# Mutating a nanobody against flagellar protein FlaF

The target was the bacterial flagellar protein FlaF: MQEATDAYTKVGKITRTPRDLEASLLLKAASQLQSIKDNWGSESEKLEEALLYNRKLWTIFMSTITQADNPMPIDVKNNIASLGAFVLHQTLVVQNGPGTSDMLTSLISINRELAAGLHASAA

The starting nanobody, numbered sequentially rather than by an antibody scheme, was: EVQLVESGGGLVQPGGSLRLSCVGSGRTSDILSRGWYRQAPGQEPEFLARIIVDGDIEYADSVKGRFTISRDLAKSTVYLQMDYLKPEDTAVYYCNAELFLSGAEAWGQGTQVTVSS

Predicted starting complex, target first:
């Protein structure tokens, strides 16, 4: 049973695995937040959209790892769950009163670190 | 589970157009990407296009500029508009969905497209 699945993986023109796609989404979210952090006074209007993008992504991650048929190792699932709980909480804190640009730092670094882990497992 | 059903295939003359539809049902909230592939008899399957959950779109070089992928989120439907069709586009076209962080995929049963001079 190697028809469509083998085609997807063998076509070479699609070099990005699902883990590479997941990592790229995390990096896109991190890049949006980094730009706002670096341009705090001039890009604050973009903050809500960037937070929403990141929250939607992490909400999906949390939902997916709780599915009974998800094959990821339990220690990876627990780590993603812990990171996701923090990300969702920190997003709410920023939305209720952003204060300073430093509040974005942990969101950015968590996304970059998870993306790096996903790329490593894809290789 | 996600289930996918393609429609819109048929016979068309060279230079013509077709629009394929792929309706999804079931648990569609966890989808990482929706895409289109094709396979002609005796050929290896070929990636054509996909939409990633955030709206980014990727095309194979062989169809870029002729094929357009789009979606209707309310209907859980993905479309492939195929323009300037050539005899070499003759194949069974499949839609596909890949789920987040699981490696699981859903495939439709395919729809035949025949471009005949």
């Amino acid at each position: 049973m190697q028809e469509a699945t083998d085609a997807y993986t063998k076509v070479g023109k699609i070099t990005r695995t699902p883990r590479d796609l997941e990592a790229s989404l995390l990096l896109k979210a991190a890049s949006q937040l980094q730009s706002i952090k670096d341009n705090w006074g001039s890009e604050s209007e973009k903050l809500e959209e960037a937070l929403l993008y990141n929250r939607k992504l992490w909400t999906i991650f949390m939902s997916t790892i709780t599915q009974a048929d998800n094959p990821m190792p339990i220690d990876v699932k627990n780590n993603i769950a812990s990171l996701g709980a923090f990300v969702l909480h920190q997003t709410l804190v920023v939305q209720n009163g952003p204060g300073t640009s430093d509040m974005l730092t942990s969101l950015i670094s968590i996304n970059r670190e998870l993306a790096a882990g996903l790329h490593a497992s894809a290789a | 589970e996600v289930q996918l059903v393609e429609s819109g295939g048929g016979l068309v003359q060279p230079g013509g157009s077709l629009r394929l539809s792929c309706v999804g049902s079931g648990r569609t909230s966890d989808i990482l990407s929706r895409g289109w592939y094709r396979q002609a008899p005796g050929q290896e399957p070929e990636f054509l296009a996909r939409i990633i959950v955030d709206g980014d779109i990727e095309y194979a070089d062989s169809v870029k500029g002729r094929f357009t992928i789009s979606r209707d989120l309310a209907k859980s439907t993905v479309y492939l508009q195929m323009d300037y069709l050539k005899p070499e586009d003759t194949a069974v076209y499949y839609c596909n969905a890949e789920l987040f962080l699981s490696g699981a995929e859903a495939w439709g049963q395919g729809t035949q497209v025949t471009v005949s001079s």

All structures and effects on binding were computed rather than measured, and reflect how a structure prediction model judged each interface.

## R27→N and F100→Y

The first candidate paired R27→N in CDR1 with F100→Y in CDR3 and was predicted to weaken binding greatly. R27 had hydrogen-bonded to FlaF's Q67, while F100 had nestled among target residues E22, L25, L57, I60, F61 and T64. A hydroxyl may be costly in that largely hydrophobic patch, but the mutant could not be placed reliably, and neither mutation was isolated.

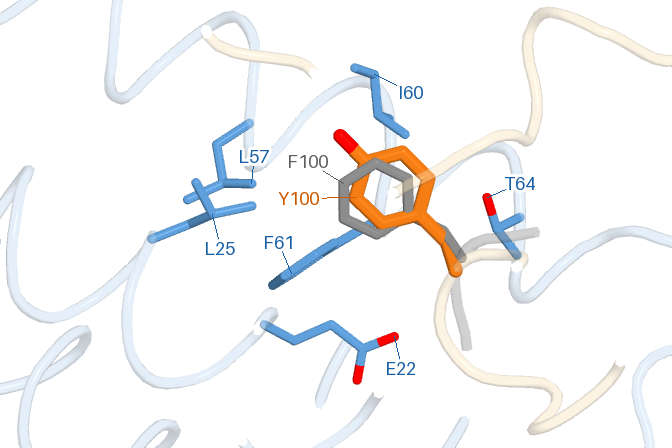
F100→Y is shown with the old side chain gray, the new one orange, and FlaF's L25, L57, I60 and F61 blue. Dashes in these pictures mark polar contacts in a single prediction; the text counts only contacts that most of the models share.

## L101→G

L101→G in CDR3 badly underperformed the starting design in silico. The leucine had rested against FlaF's E22, F61 and M72, its backbone hydrogen-bonding to E22 and N70. No dependable complex emerged with glycine, which probably both removed nonpolar contact and loosened the loop.

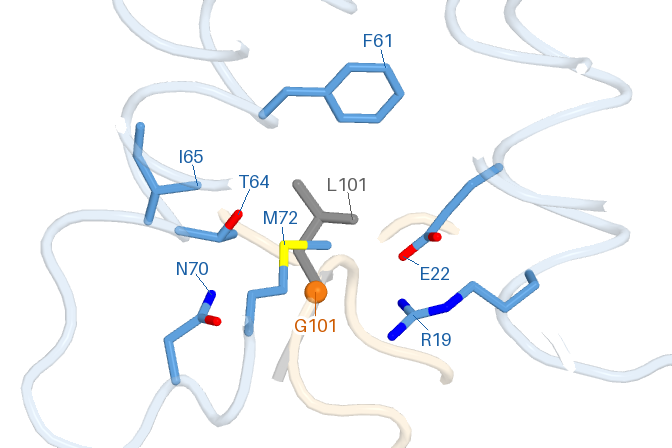
L101→G is shown beside FlaF's E22, F61, N70 and M72.

## D54→E and D56→L

Weaker binding was predicted for D54→E with D56→L in CDR2. Both aspartates had formed salt bridges with FlaF's K28, and D54 had also hydrogen-bonded to the target's Y53. Lengthening one acid and removing the other plausibly upset this arrangement, though the new geometry was uncertain.

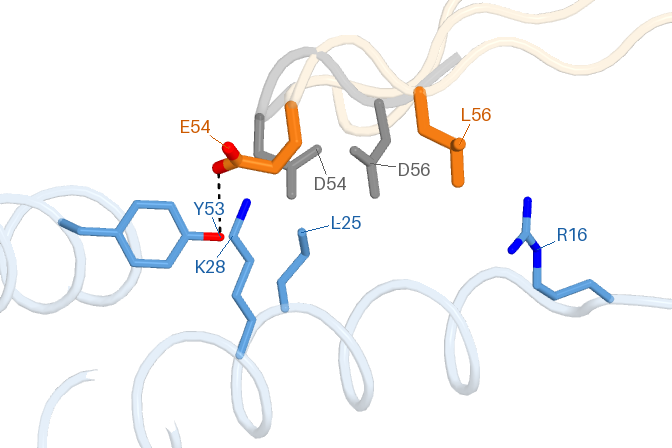
D54→E and D56→L appear with FlaF's R16, L25, K28 and Y53.

## S29→H and L101→M

S29→H in CDR1 with L101→M left predicted binding essentially unchanged, and the starting design remained the incumbent. S29 had only grazed FlaF's I60, and histidine found no lasting partner. Methionine preserved the backbone hydrogen bonds and lay against the target's E22, F61 and L118, suggesting that a flexible hydrophobic chain could stand in for leucine.

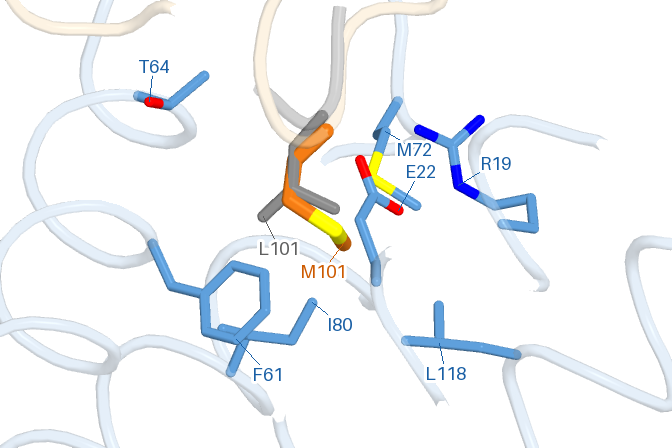
L101→M is drawn among FlaF's E22, F61, M72 and L118.

## L32→S

On its own, L32→S in CDR1 was predicted to weaken binding sharply. Leucine had covered FlaF's P18, L21 and E22. The mutant had no trustworthy placement, presumably because small, polar serine could not replace that nonpolar surface.

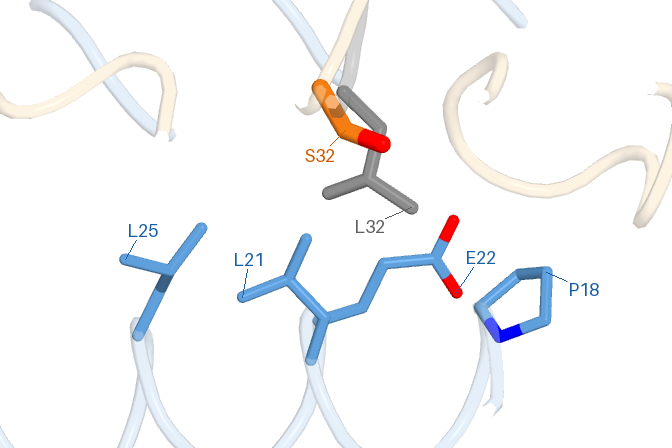
L32→S appears beside FlaF's P18, L21, E22 and L25.

## L32→H and D54→N

Combining L32→H with D54→N underperformed severely in silico. Histidine put a polar ring where leucine had met FlaF's P18 and L21, while asparagine removed a charge that had paired with the target's K28. Either could have mattered, and the modelled complex was too uncertain to say more.

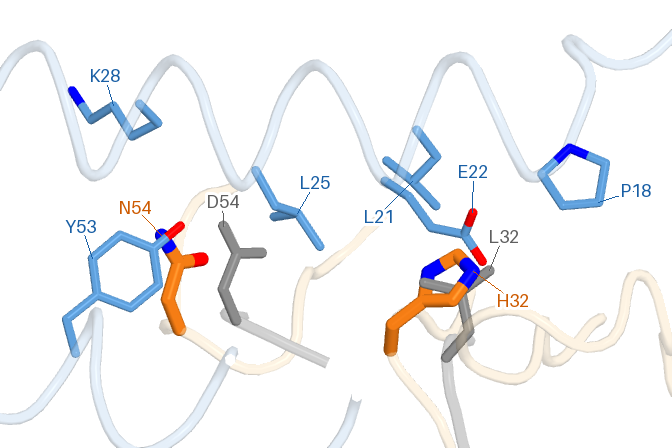
L32→H and D54→N are shown with FlaF's P18, L21, K28 and Y53.

## D56→W and S102→I

D56→W in CDR2 with S102→I in CDR3 was predicted to weaken binding. Tryptophan could not retain the salt bridge to FlaF's K28, and isoleucine added bulk where serine had touched the target's P71. Where the new side chains settled was unclear.

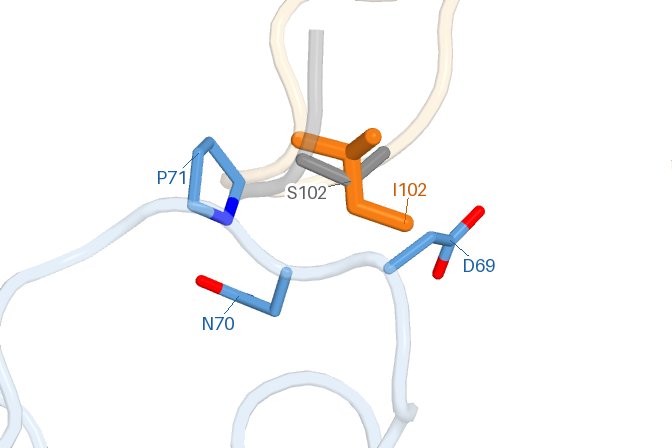
S102→I is drawn beside FlaF's D69, N70 and P71.

## R50→A and F100→W

The candidate carrying R50→A in CDR2 and F100→W underperformed in silico. R50 had leaned on FlaF's L21, close to the like-charged R16. Any relief of repulsion may have been outweighed by lost packing or by an oversized ring at binder position 100, but there was no reliable structure to check.

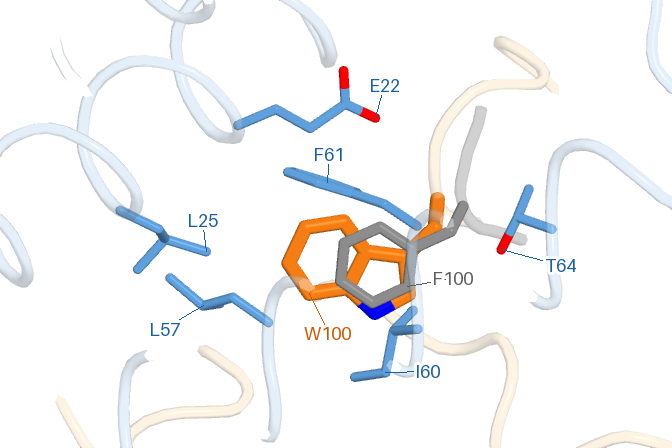
F100→W appears among FlaF's L25, L57, I60 and F61.

## V53→Y

V53→Y in CDR2 was predicted to strengthen binding greatly, and this candidate became the incumbent. Valine had scarcely reached FlaF's L25, whereas tyrosine lay against both L25 and I60, probably covering more of the hydrophobic helical surface. The binder's D56 also gained a salt bridge to target R16, although D54 lost its hydrogen bond to FlaF's own Y53 and F100 lost contact with target T64.

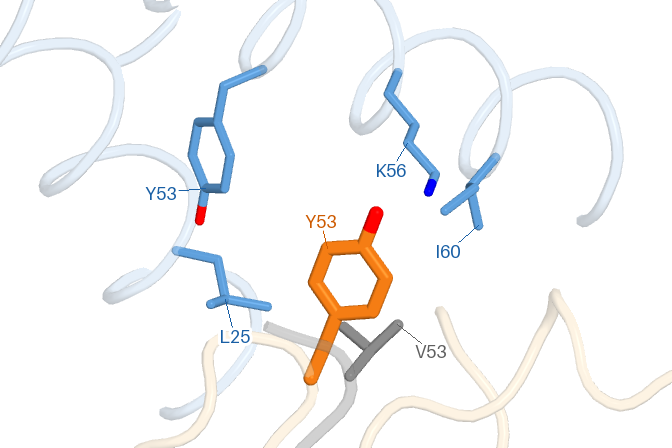
The binder's V53→Y is shown with FlaF's L25, Y53, K56 and I60.

## L32→I

Made on the new incumbent, L32→I underperformed in silico. Isoleucine touched FlaF's L25 instead of P18, and the nanobody shifted. Despite new contacts elsewhere, its R50 lost both a hydrogen bond to the backbone of target R16 and contact with L21. Shape, and not just hydrophobicity, seemed to matter here.

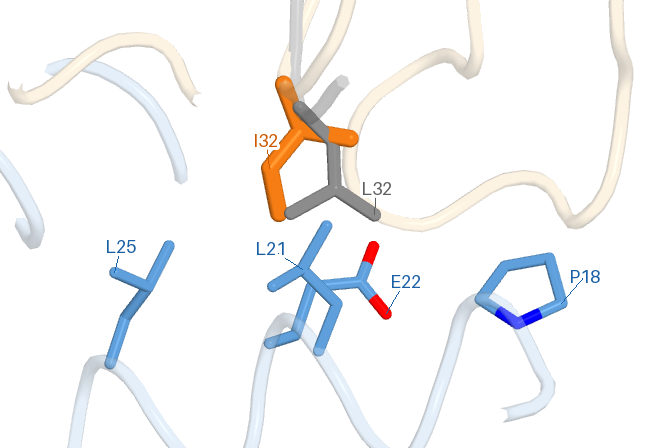
L32→I is drawn with FlaF's P18, L21, E22 and L25.

## L32→E

A large loss of binding was predicted for L32→E. Glutamate hydrogen-bonded to the backbone of FlaF's E22 but approached that residue's negative charge and gave up P18. The nanobody moved, breaking the bridge between its D56 and target R16. Repulsion probably compounded the loss of leucine's fit.

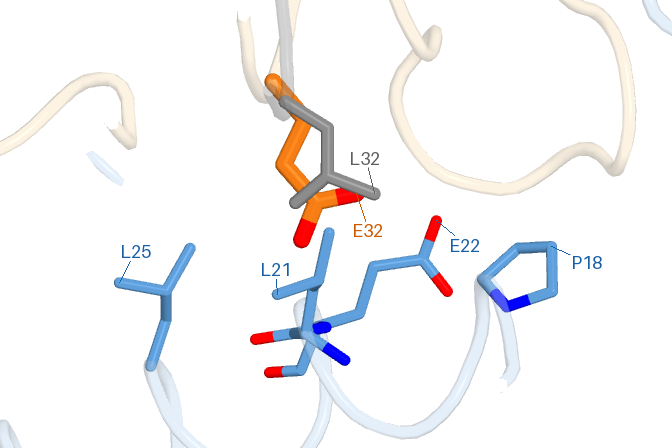
L32→E appears alongside FlaF's P18, L21, E22 and L25.

## Y53→N and L101→E

Together, the binder mutations Y53→N and L101→E fell far below the incumbent in silico. The tyrosine had covered FlaF's L25 and I60, and the leucine had met E22 and F61. No credible arrangement emerged, consistent with stripping out hydrophobic contacts and bringing an acid near the target's E22.

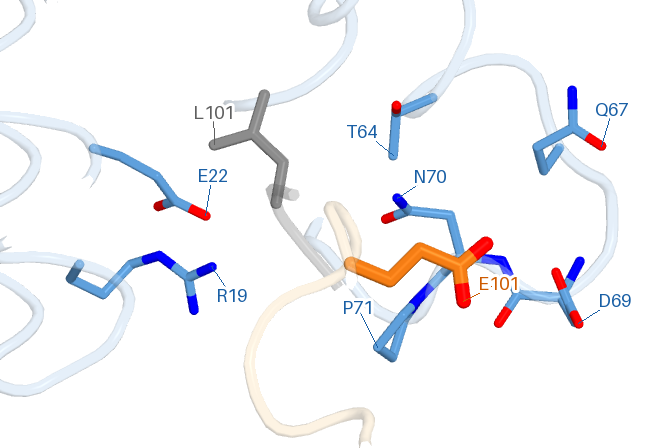
L101→E is overlaid on the earlier design's pose, near FlaF's R19, E22, T64 and N70.

## Y53→L

The binder's Y53→L was predicted to weaken binding substantially. Leucine still reached FlaF's I60 but not L25, and renewed contact between F100 and target T64 did not compensate. Valine and leucine had each reached only one side of this patch, so tyrosine's advantage probably lay in spanning it.

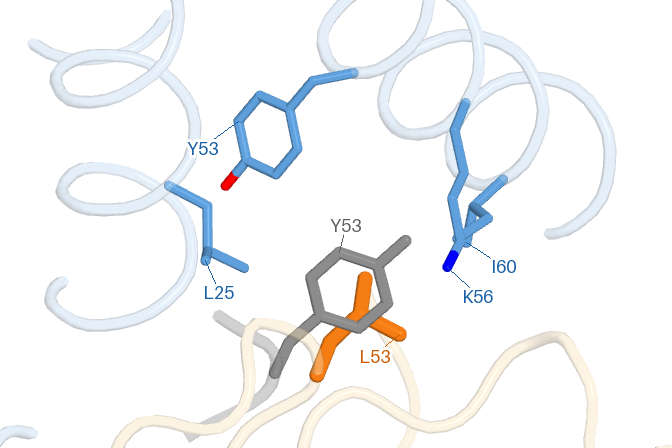
The binder's Y53→L appears with FlaF's L25, Y53, K56 and I60.

## D30→I

D30→I in CDR1 underperformed the incumbent in silico. Aspartate had merely brushed FlaF's I60 and T64, while isoleucine settled against T64. The binder's D54 regained its hydrogen bond to target Y53, but D56 lost its bridge to target R16. That trade may have been unfavorable, though the contacts gave no clear explanation.

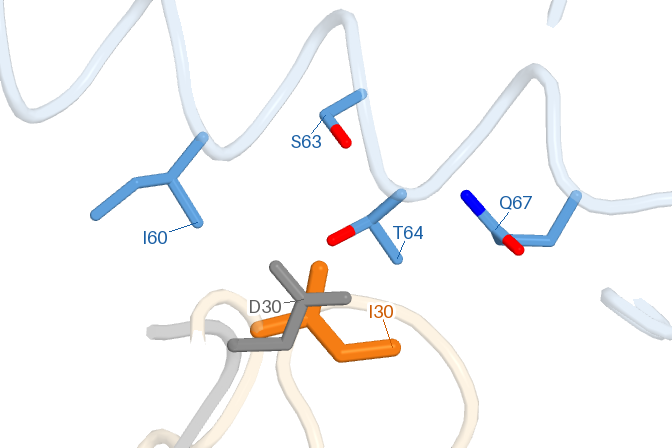
D30→I is shown beside FlaF's I60, S63, T64 and Q67.

## L101→I and S102→T

Predicted binding dropped steeply with L101→I and S102→T. Isoleucine met FlaF's F61, T64 and M72 but no longer pressed against E22, and a backbone hydrogen bond switched from target N70 to R19. Threonine touched the target's D69 and P71. Adjacent β-branched residues may have strained CDR3, although their effects could not be separated.

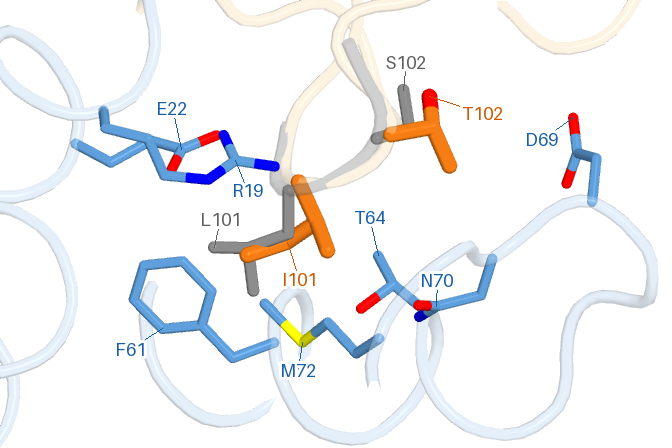
L101→I and S102→T appear among FlaF's R19, E22, F61, D69 and N70.

## R50→S and L101→H

R50→S with L101→H underperformed by a wide margin in silico. Serine surrendered arginine's contacts with FlaF's R16 and L21, while histidine's backbone bonded to target R19 instead of N70. The nanobody shifted, separating its Y53 from target L25 and its D56 from target R16, so the damage apparently spread beyond the mutated sites.

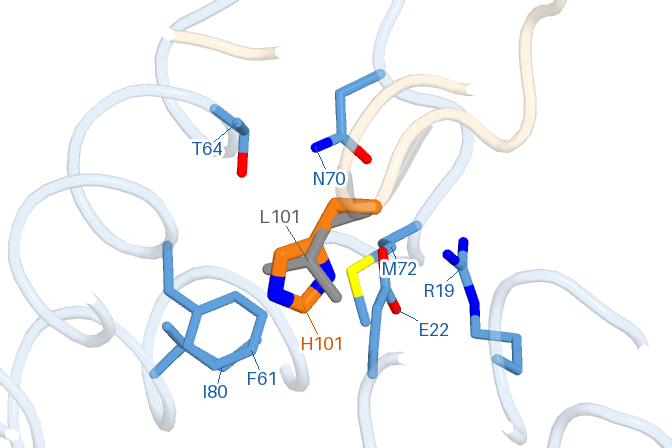
L101→H is drawn with FlaF's R19, E22, F61, N70 and M72.

## D30→L and A104→L

D30→L in CDR1 with A104→L in CDR3 outperformed the incumbent in silico, and both were carried forward. L30 lay against FlaF's T64 and Q67, and L104 reached the target loop at D69 and P71, whereas alanine had made no persistent contact. The binder's F100 gained a backbone hydrogen bond to target T64, and L101 added contacts with target T64 and L118. The pair seemed to extend the interface and tighten its core, but neither leucine could be credited alone.

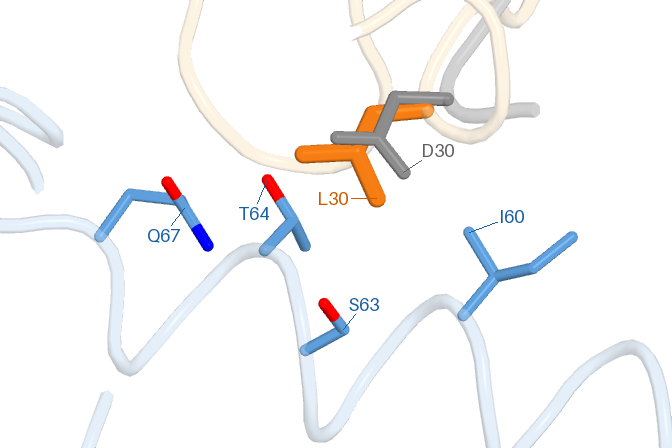
D30→L appears beside FlaF's I60, S63, T64 and Q67.

## R50→F and F100→Y

Against this incumbent, R50→F with F100→Y was predicted to weaken binding markedly. F50 kept contact with FlaF's L21 but could not hydrogen-bond to the backbone of R16. Y100 lost the target's E22 and L57 while adding side-chain contact with T64, and the binder's Y53 slipped off target L25. The missing hydrogen bond, the added hydroxyl or both may have been responsible.

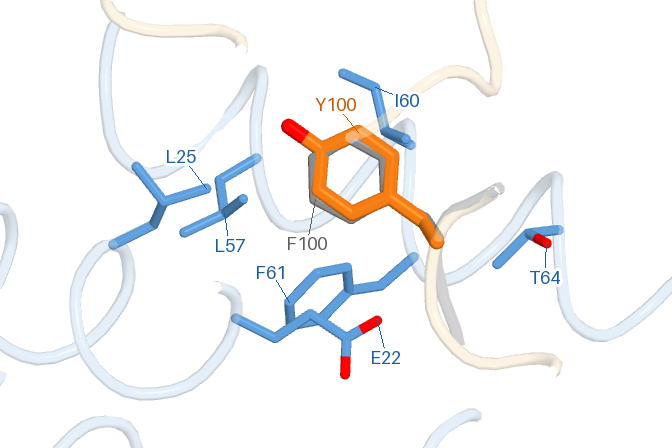
F100→Y is shown among FlaF's E22, L25, L57, I60, F61 and T64.

## The design with D30→L, V53→Y and A104→L

The best design carried these three mutations, had a confidently modelled interface and far outperformed the start in silico: EVQLVESGGGLVQPGGSLRLSCVGSGRTSLILSRGWYRQAPGQEPEFLARIIYDGDIEYADSVKGRFTISRDLAKSTVYLQMDYLKPEDTAVYYCNAELFLSGLEAWGQGTQVTVSS

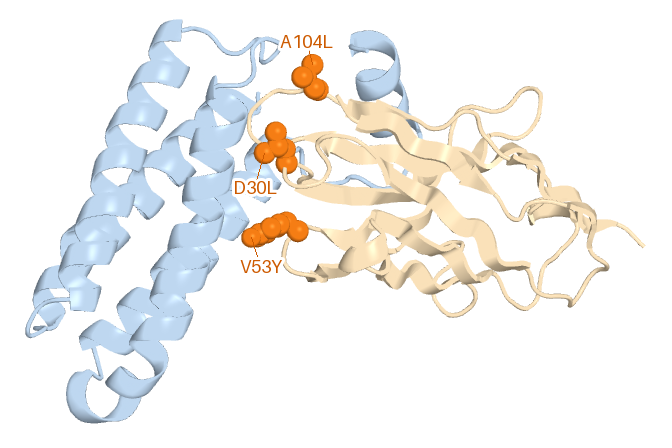
The whole final complex is shown with FlaF pale blue, the nanobody pale orange, and the side chains changed by D30→L, V53→Y and A104→L as orange spheres.

The predictions favored closely fitted hydrophobic side chains over FlaF's helices. On the binder, that meant leucine at 32 against target P18 and L21, tyrosine at 53 spanning target L25 and I60, and leucine at 101 beside target F61, with methionine apparently tolerated there. Phenylalanine at 100 filled the patch around target L57, although its replacements were only tested alongside other mutations. At the rim, leucines at 30 and 104 were favored as a pair.

Around this core, the favored design matched FlaF's charges. The binder's D54 paired with target K28, D56 and E58 with target R16, framework D61 with target K13, and R27 with target D69. Its R50 held the backbone of target R16 despite their like charges.

The predictions argued against small, acidic or β-branched residues at binder position 32, smaller side chains at 53, glycine at 101 and isoleucine at 30. Less directly, paired mutations cautioned against enlarging F100, replacing R50, disturbing the CDR2 acids, or putting polar or β-branched residues at 101.